Scientist: A phenylalanine on a target loop sits among the side chains of this nanobody. The target is a DUF1934 domain-containing protein from Bacillota.

Target sequence: MTQFIVLKDKISDQKIYEGEGTISFEGKEKKKIAFHDKQASYIYKLYKDHCEIISESEMKVCLSLYPCQKGAGTIETPFGVIDVTTQTQKYEISEYLIELAYTLSLQGDEQLFHFGLELIEKE

Starting nanobody: EVQLVESGGGLVQPGRSLTLSCAASGFTRDVNMMGWYRQAPGKQRELVAAITNVSTYYADSVKGRFTISRDNAKNSIYLQMNSLRPEDTALYYCAYLVIRDRKVYWGQGTQVTVSS

Modelled complex:
């Protein structure tokens, strides 16, 4: 099924995506949200105890995020595949909002990310 | 606007040295990784060297001869190329990886030609 989706970078307060997205279910414990534009594609896979974020543009970022603990990921780049780790600080999953804040560690460098994904009923 | 400007290429004899420079401007976000690619005529583009805050990488074909370095104050990276060989002849590109932008930024390239 489809819904209107807003993805926002909560640090810069910028909308990254606004438009239609596809919602599907894989078994009773998996919810999948997919959307894309000319620049990138995005997939959020929601599991019972964690989520996976997959984005693909000039690089493919695959992250696993676990509430209040470390996770892992990869970034496929022109420089090669880079292993990363995550540390989640905020993990809020509801019917209408997915809000995730995490630190991404890449070869000793750390960056904070904070995204909000809103699922909005289109009137 | 992000700009990457390469310089330092040229024609040199085998065994000589060159230093490539890449000056970056217009970045509003942290750059996570920087590096040099090269593309020789009829060949695929290959990663030559890369640098992060904590590590460096070199292709096997250039190890011991090339050195990547960075100057954060000038937002620049360098490639010191020693003991140049004819097979190092290529168009050399710098590239900056910005994860927050989900983008790799590329320069226009600078030509290095090694011949007698």
């Amino acid at each position: 099924m489809t819904q209107f989706i807003v993805l926002k970078d909560k640090i810069s307060d910028q909308k990254i995506y606004e438009g239609e997205g596809t919602i599907s279910f894989e078994g009773k414990e998996k919810k999948k949200i997919a959307f894309h534009d000319k620049q990138a594609s995005y997939i959020y896979k929601l599991y019972k105890d964690h989520c996976e974020i997959i984005s693909e543009s000039e690089m493919k970022v695959c992250l696993s995020l676990y509430p209040c603990q470390k996770g892992a990921g990869t970034i496929e780049t022109p420089f090669g595949v880079i292993d990363v780790t995550t540390q989640t600080q905020k993990y809020e999953i509801s019917e209408y909002l997915i809000e995730l804040a995490y630190t991404l560690s890449l070869q000793g460098d750390e960056q904070l990310f904070h995204f909000g994904l809103e699922l909005i009923e289109k009137e | 606007e992000v700009q990457l400007v390469e310089s330092g290429g040229g024609l040199v004899q085998p065994g000589r040295s060159l230093t490539l420079s890449c000056a970056a401007s217009g970045f509003t976000r942290d750059v996570n990784m920087m590096g040099w690619y090269r593309q020789a005529p009829g060949k695929q583009r290959e990663l030559v060297a890369a640098i992060t805050n904590v590590s460096t990488y070199y292709a096997d074909s250039v190890k011991g001869r090339f050195t990547i370095s960075r100057d954060n104050a000038k937002n620049s990276i360098y490639l010191q190329m020693n003991s140049l060989r004819p097979e190092d002849t290529a168009l050399y590109y710098c590239a900056y990886l910005v994860i927050r932008d989900r983008k790799v930024y590329w320069g226009q390239g600078t030509q290095v030609t090694v011949s007698s």

How should I read the comparisons?

Colleague: Every structure and outcome here comes from computation, not experiment. Each round compares a variant with the incumbent, the best design so far. Numbering runs sequentially along each chain, without an antibody scheme, making that phenylalanine F79.

Scientist: What does R to M at position 102, in the binder's CDR3, do?

Colleague: The predicted effect is positive, and this variant becomes the incumbent. The backbone of R102 hydrogen-bonds to target S57, whereas M102 lies against target M59 and V61. A flexible, nonpolar side chain probably suits these hydrophobic strand residues.

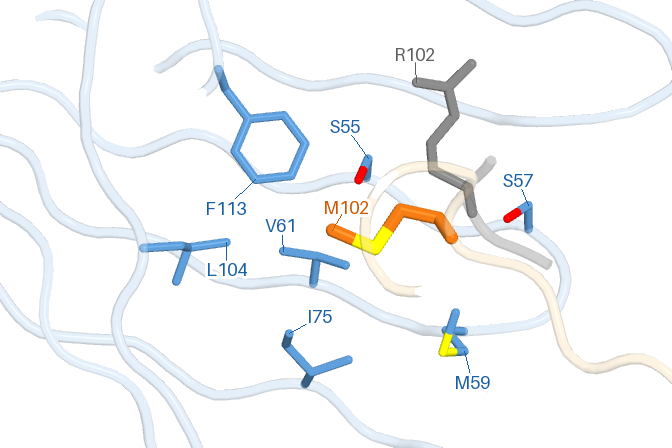
R to M at position 102 near target S57, M59 and V61, with the old side chain gray, the new one orange and target residues blue. The close-ups each come from a single predicted structure, whose polar contacts are dashed; the text goes by what most predictions agree on, which may be fewer bonds.

Scientist: And L to K at position 97, also in CDR3?

Colleague: It scores far below the incumbent. L97 nestles against target M59, T77 and F79. The lysine variant cannot be placed reliably, so the cost of burying a charge there is only a plausible explanation.

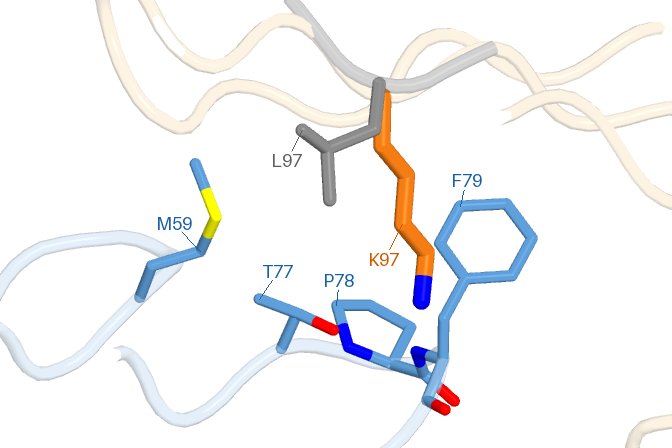
L to K at position 97, overlaid on the incumbent's pose, with target M59, T77 and F79.

Scientist: Further along CDR3, what about K to H at position 103?

Colleague: The predicted effect is negative. K103 only grazes target E58 and M59, while histidine hydrogen-bonds to E58. The contacts don't explain the drop, though losing a positive charge near that glutamate might.

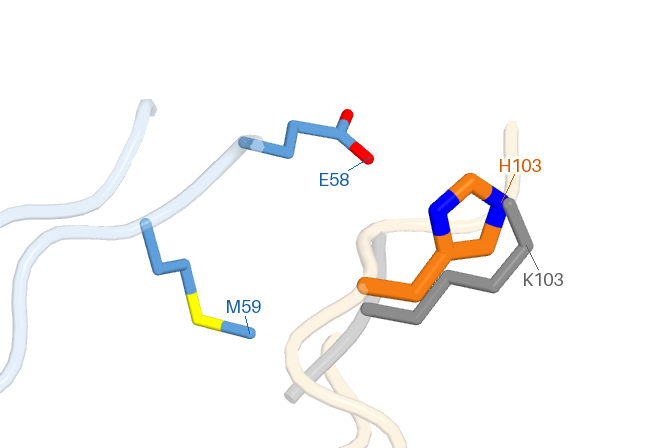
K to H at position 103, beside target E58 and M59.

Scientist: How does M to K at position 33, in CDR1, compare?

Colleague: It scores below the incumbent. Methionine touches target F79 and I82, and lysine keeps only F79. Some contacts form elsewhere, but binder T52 and V54 leave target Q107. This greasy patch likely disfavors a charge.

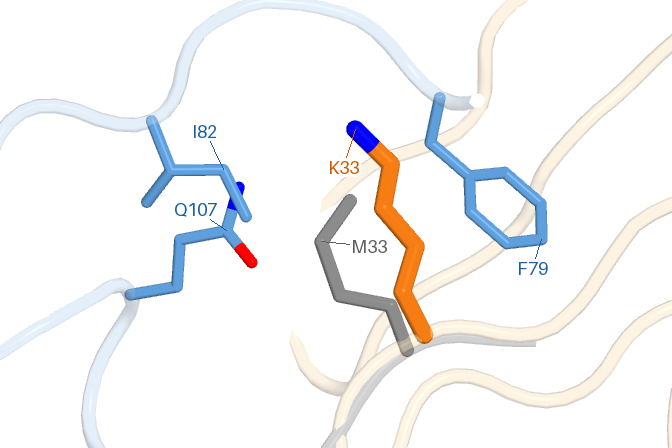
M to K at position 33, with target F79, I82 and Q107.

Scientist: What comes of R to M at position 100, in CDR3?

Colleague: A negative predicted effect. Arginine forms a salt bridge with target D9 and rests on Q111. Methionine instead meets target F113, which apparently cannot make up for the lost charge pair.

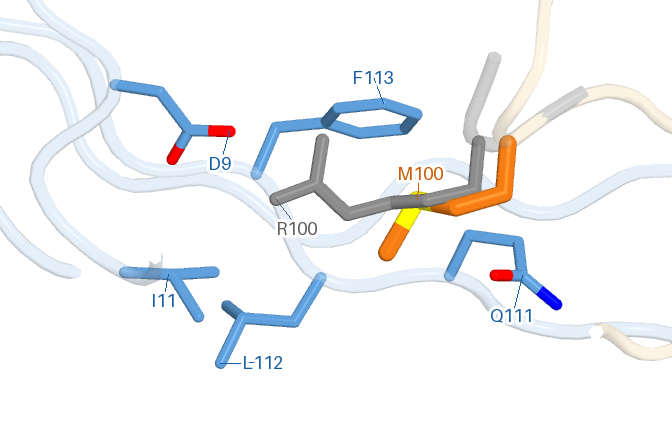
R to M at position 100, near target D9, Q111 and F113.

Scientist: Next door, I to P at position 99?

Colleague: Proline scores below isoleucine. I99 reaches target I75, L106 and F113, while P99 touches M59 and L106. Binder M102 gains a backbone hydrogen bond with target E58, but the short, rigid ring probably fills the hydrophobic space less well.

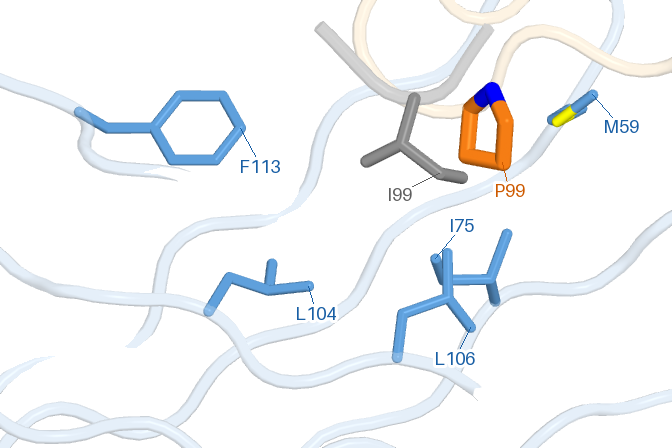
I to P at position 99, among target M59, I75, L106 and F113.

Scientist: What about R to T at position 100?

Colleague: Its predicted effect is negative. Threonine keeps the contact with target Q111 but, being short and neutral, cannot replace the salt bridge to D9.

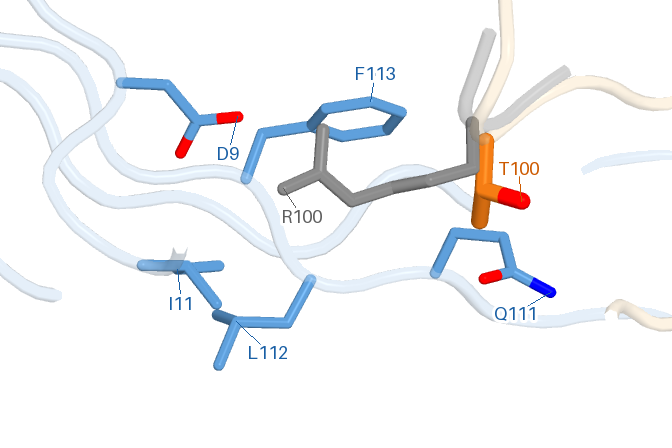
R to T at position 100, with target D9 and Q111.

Scientist: In CDR2, how does T to Q at position 52 fare?

Colleague: The variant scores below the incumbent. Threonine leans on target Q107, and glutamine hydrogen-bonds to it. Binder W106 also gains a hydrogen bond to target E58, but binder V54 loses Q107. The longer side chain may disturb the local fit.

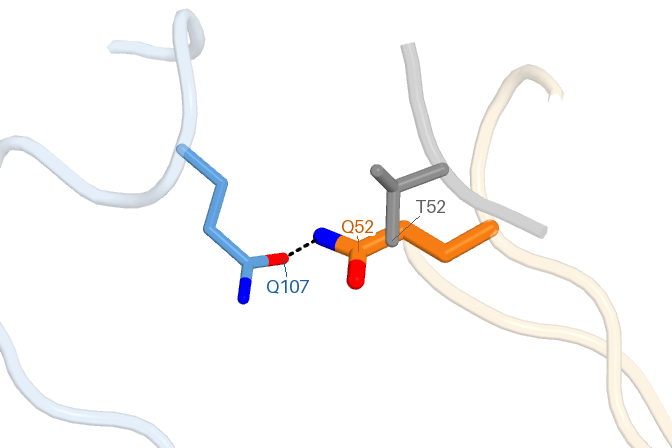
T to Q at position 52, beside target Q107.

Scientist: And M to E at position 33?

Colleague: The predicted effect is negative. Like lysine, glutamate keeps target F79 and loses I82. Binder V54 also leaves target Q107, and binder V104 loses its backbone bond to target E58. Since both charges fall short, the position seems to prefer a nonpolar residue.

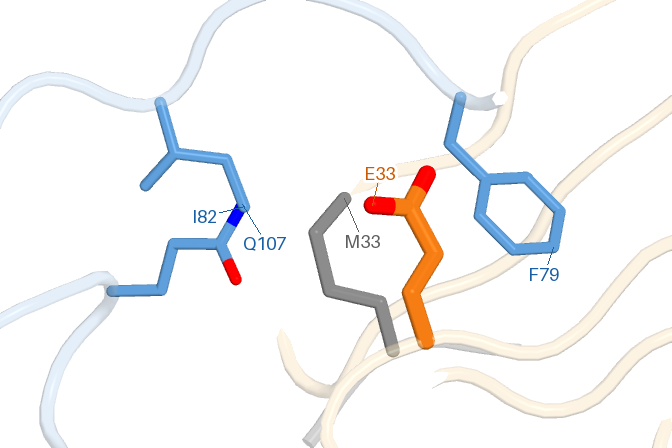
M to E at position 33, with target F79, I82 and Q107.

Scientist: What does I to L at position 99 do?

Colleague: It scores above the incumbent and is carried forward with M102. Leucine keeps target L106 and trades I75 and F113 for Q111, while binder R100 picks up target I11. The two side chains are isomers, so shape probably makes the difference.

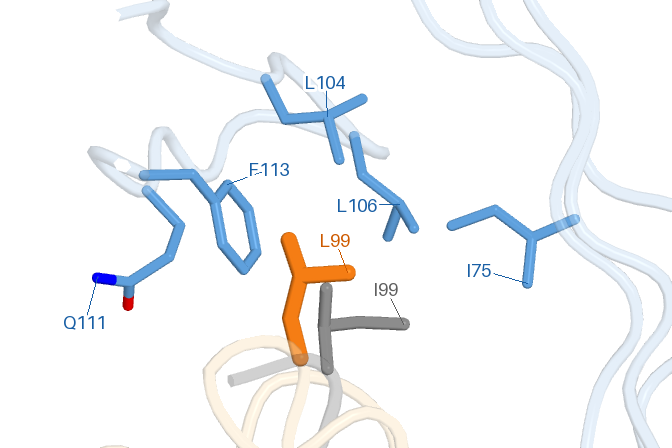
I to L at position 99, among target I75, L106, Q111 and F113.

Scientist: How about L to Y at position 97?

Colleague: The predicted effect is strongly negative. Of leucine's partners, target M59, T77 and F79, tyrosine retains only M59. Other contacts rearrange, with binder N32 and N53 losing hydrogen bonds to target D109. The ring may be too bulky, shifting the nanobody.

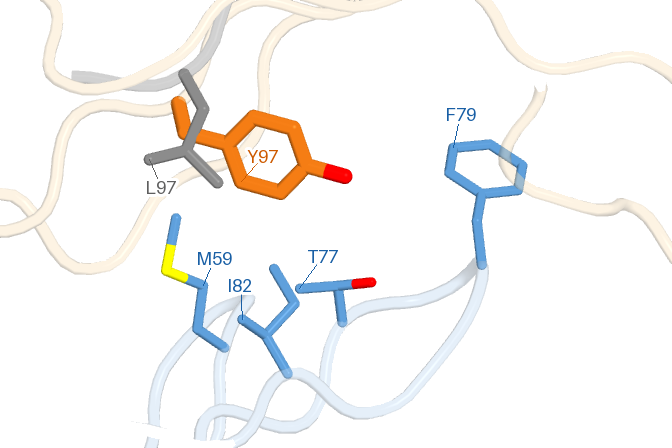
L to Y at position 97, near target M59, T77 and F79.

Scientist: And R to H at position 100?

Colleague: Histidine scores far below arginine. It still touches target Q111 but gives up I11 and the D9 salt bridge, presumably because it is shorter and mostly uncharged.

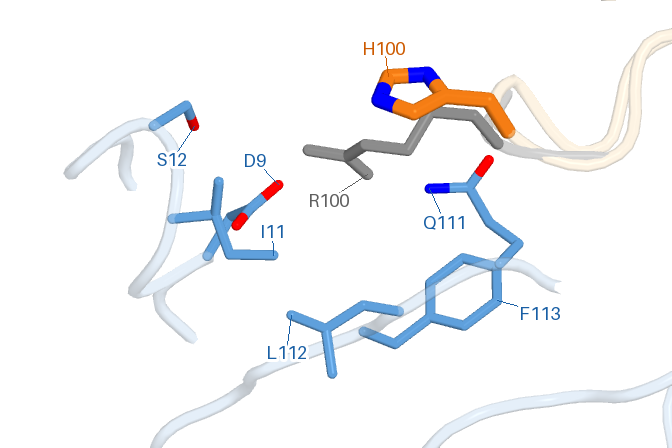
R to H at position 100, with target D9, I11 and Q111.

Scientist: Back in CDR2, what about V to Y at position 54?

Colleague: That mutation has a negative predicted effect. Either residue sits against target Q107, but with tyrosine present, binder T52 no longer does. The larger ring may crowd its neighbor without finding a new partner.

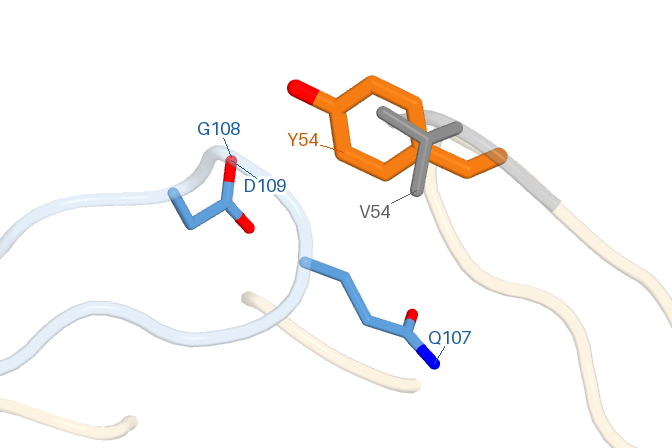
V to Y at position 54, beside target Q107, G108 and D109.

Scientist: What happens with A to E at position 50, also in CDR2?

Colleague: It scores far below the incumbent. Alanine touches target F79, whereas glutamate finds no lasting partner. Binder M33 loses F79 and binder Y37 loses target P78, while binder R45 and W106 now meet F79. A larger, charged residue seems to push that loop out of its seat.

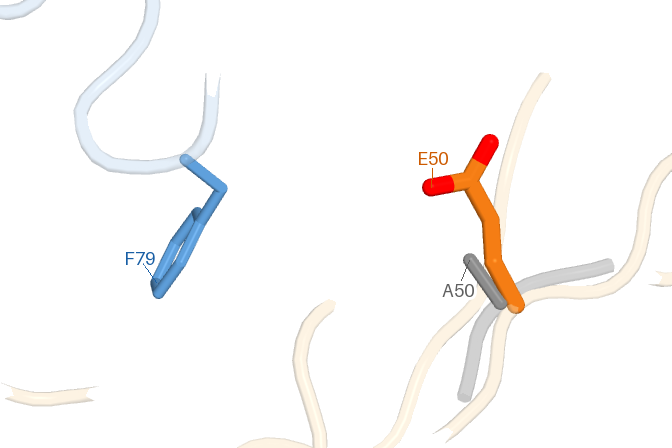
A to E at position 50, next to target F79.

Scientist: And G to V at position 35, in CDR1?

Colleague: The predicted effect is negative, and large. Glycine hardly reaches target F79, and valine presses against it. However, binder A50 loses F79, binder T52 loses target Q107, and CDR3 contacts shift. Glycine probably leaves room that the ring needs.

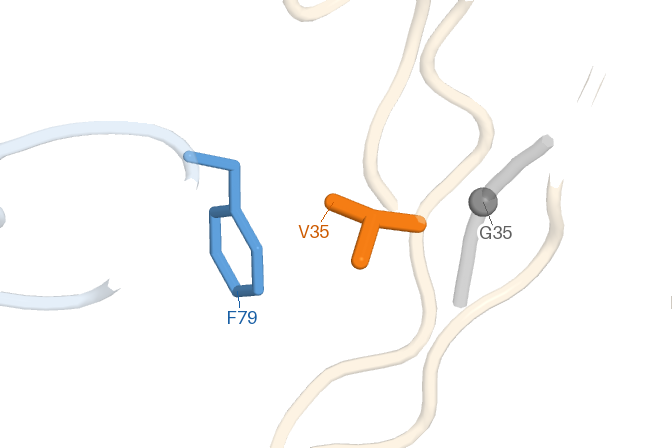
G to V at position 35, next to target F79.

Scientist: How does R to L at position 100 score?

Colleague: Far below the incumbent. Leucine lies against target Q111 and F113 but loses D9 and I11. Binder M102 also loses F113, and binder T52 loses target Q107. Every replacement tried here lacks the salt bridge, which suggests a shared cause.

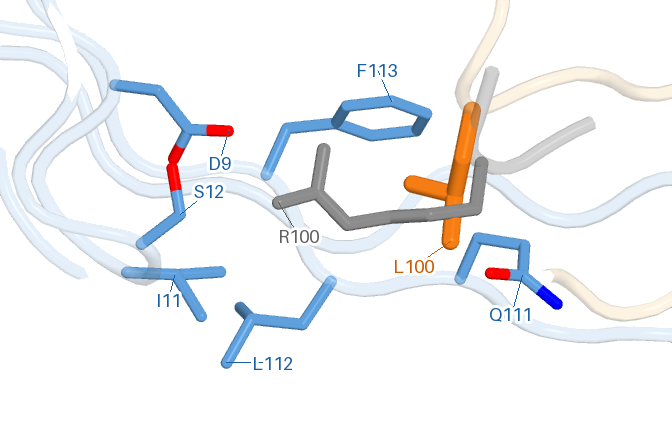
R to L at position 100, near target D9, I11, Q111 and F113.

Scientist: What about D to K at position 30, in CDR1?

Colleague: The predicted effect is positive, so the mutation is kept. Aspartate has no consistent target contact, while lysine lies along target D109 and forms a salt bridge with it. Reversing the charge likely suits this acidic spot.

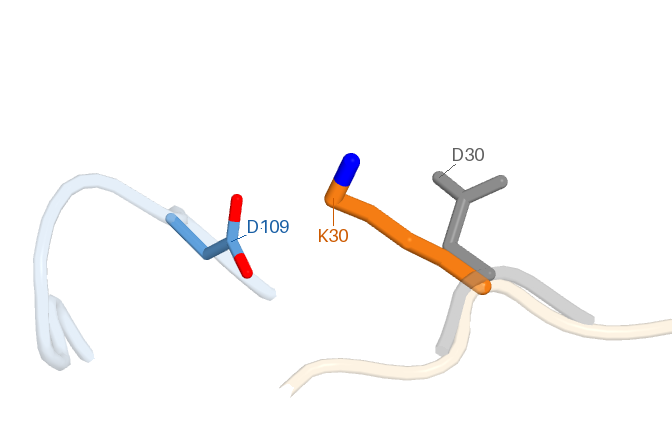
D to K at position 30, beside target D109.

Scientist: Which design ranks highest overall?

Colleague: The one combining K30, L99 and M102. It scores far above the start, and its interface is predicted with confidence.

Its sequence: EVQLVESGGGLVQPGRSLTLSCAASGFTRKVNMMGWYRQAPGKQRELVAAITNVSTYYADSVKGRFTISRDNAKNSIYLQMNSLRPEDTALYYCAYLVLRDMKVYWGQGTQVTVSS

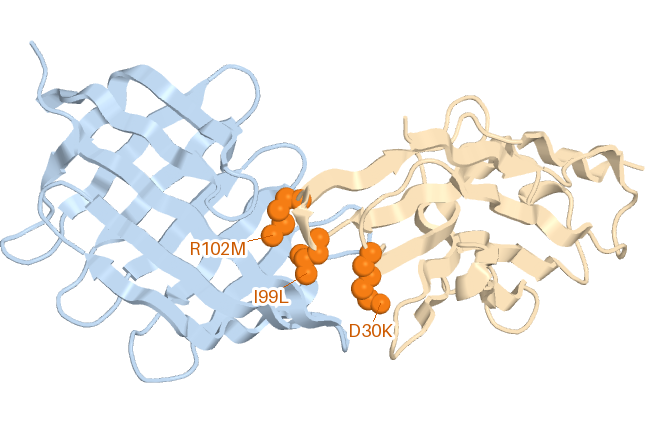
The whole final complex, with the target pale blue, the binder pale orange and the side chains of K30, L99 and M102 as orange spheres.

Scientist: So what does this target want from a binder?

Colleague: The predictions favor a snug, nonpolar seat for target F79, lined by binder M33, L47, A50, A95 and L97, with G35 leaving room. Binder Y37, V104 and W106 hold the adjacent target P78. Along the target's hydrophobic strands, they favor leucine at binder position 99 and methionine at 102.

Around that core, they favor long, positive side chains facing acids: binder R100 with target D9, K30 with target D109, and K103 with target E58. Beside target Q107, the compact T52 and V54 score above the larger residues tried.

They argue against charge at binder positions 33, 50 and 97, extra bulk at 35, an aromatic ring at 97, proline at 99, and replacing R100. A new hydrogen bond or hydrophobic contact does not ensure a positive predicted effect, especially when it displaces an existing one.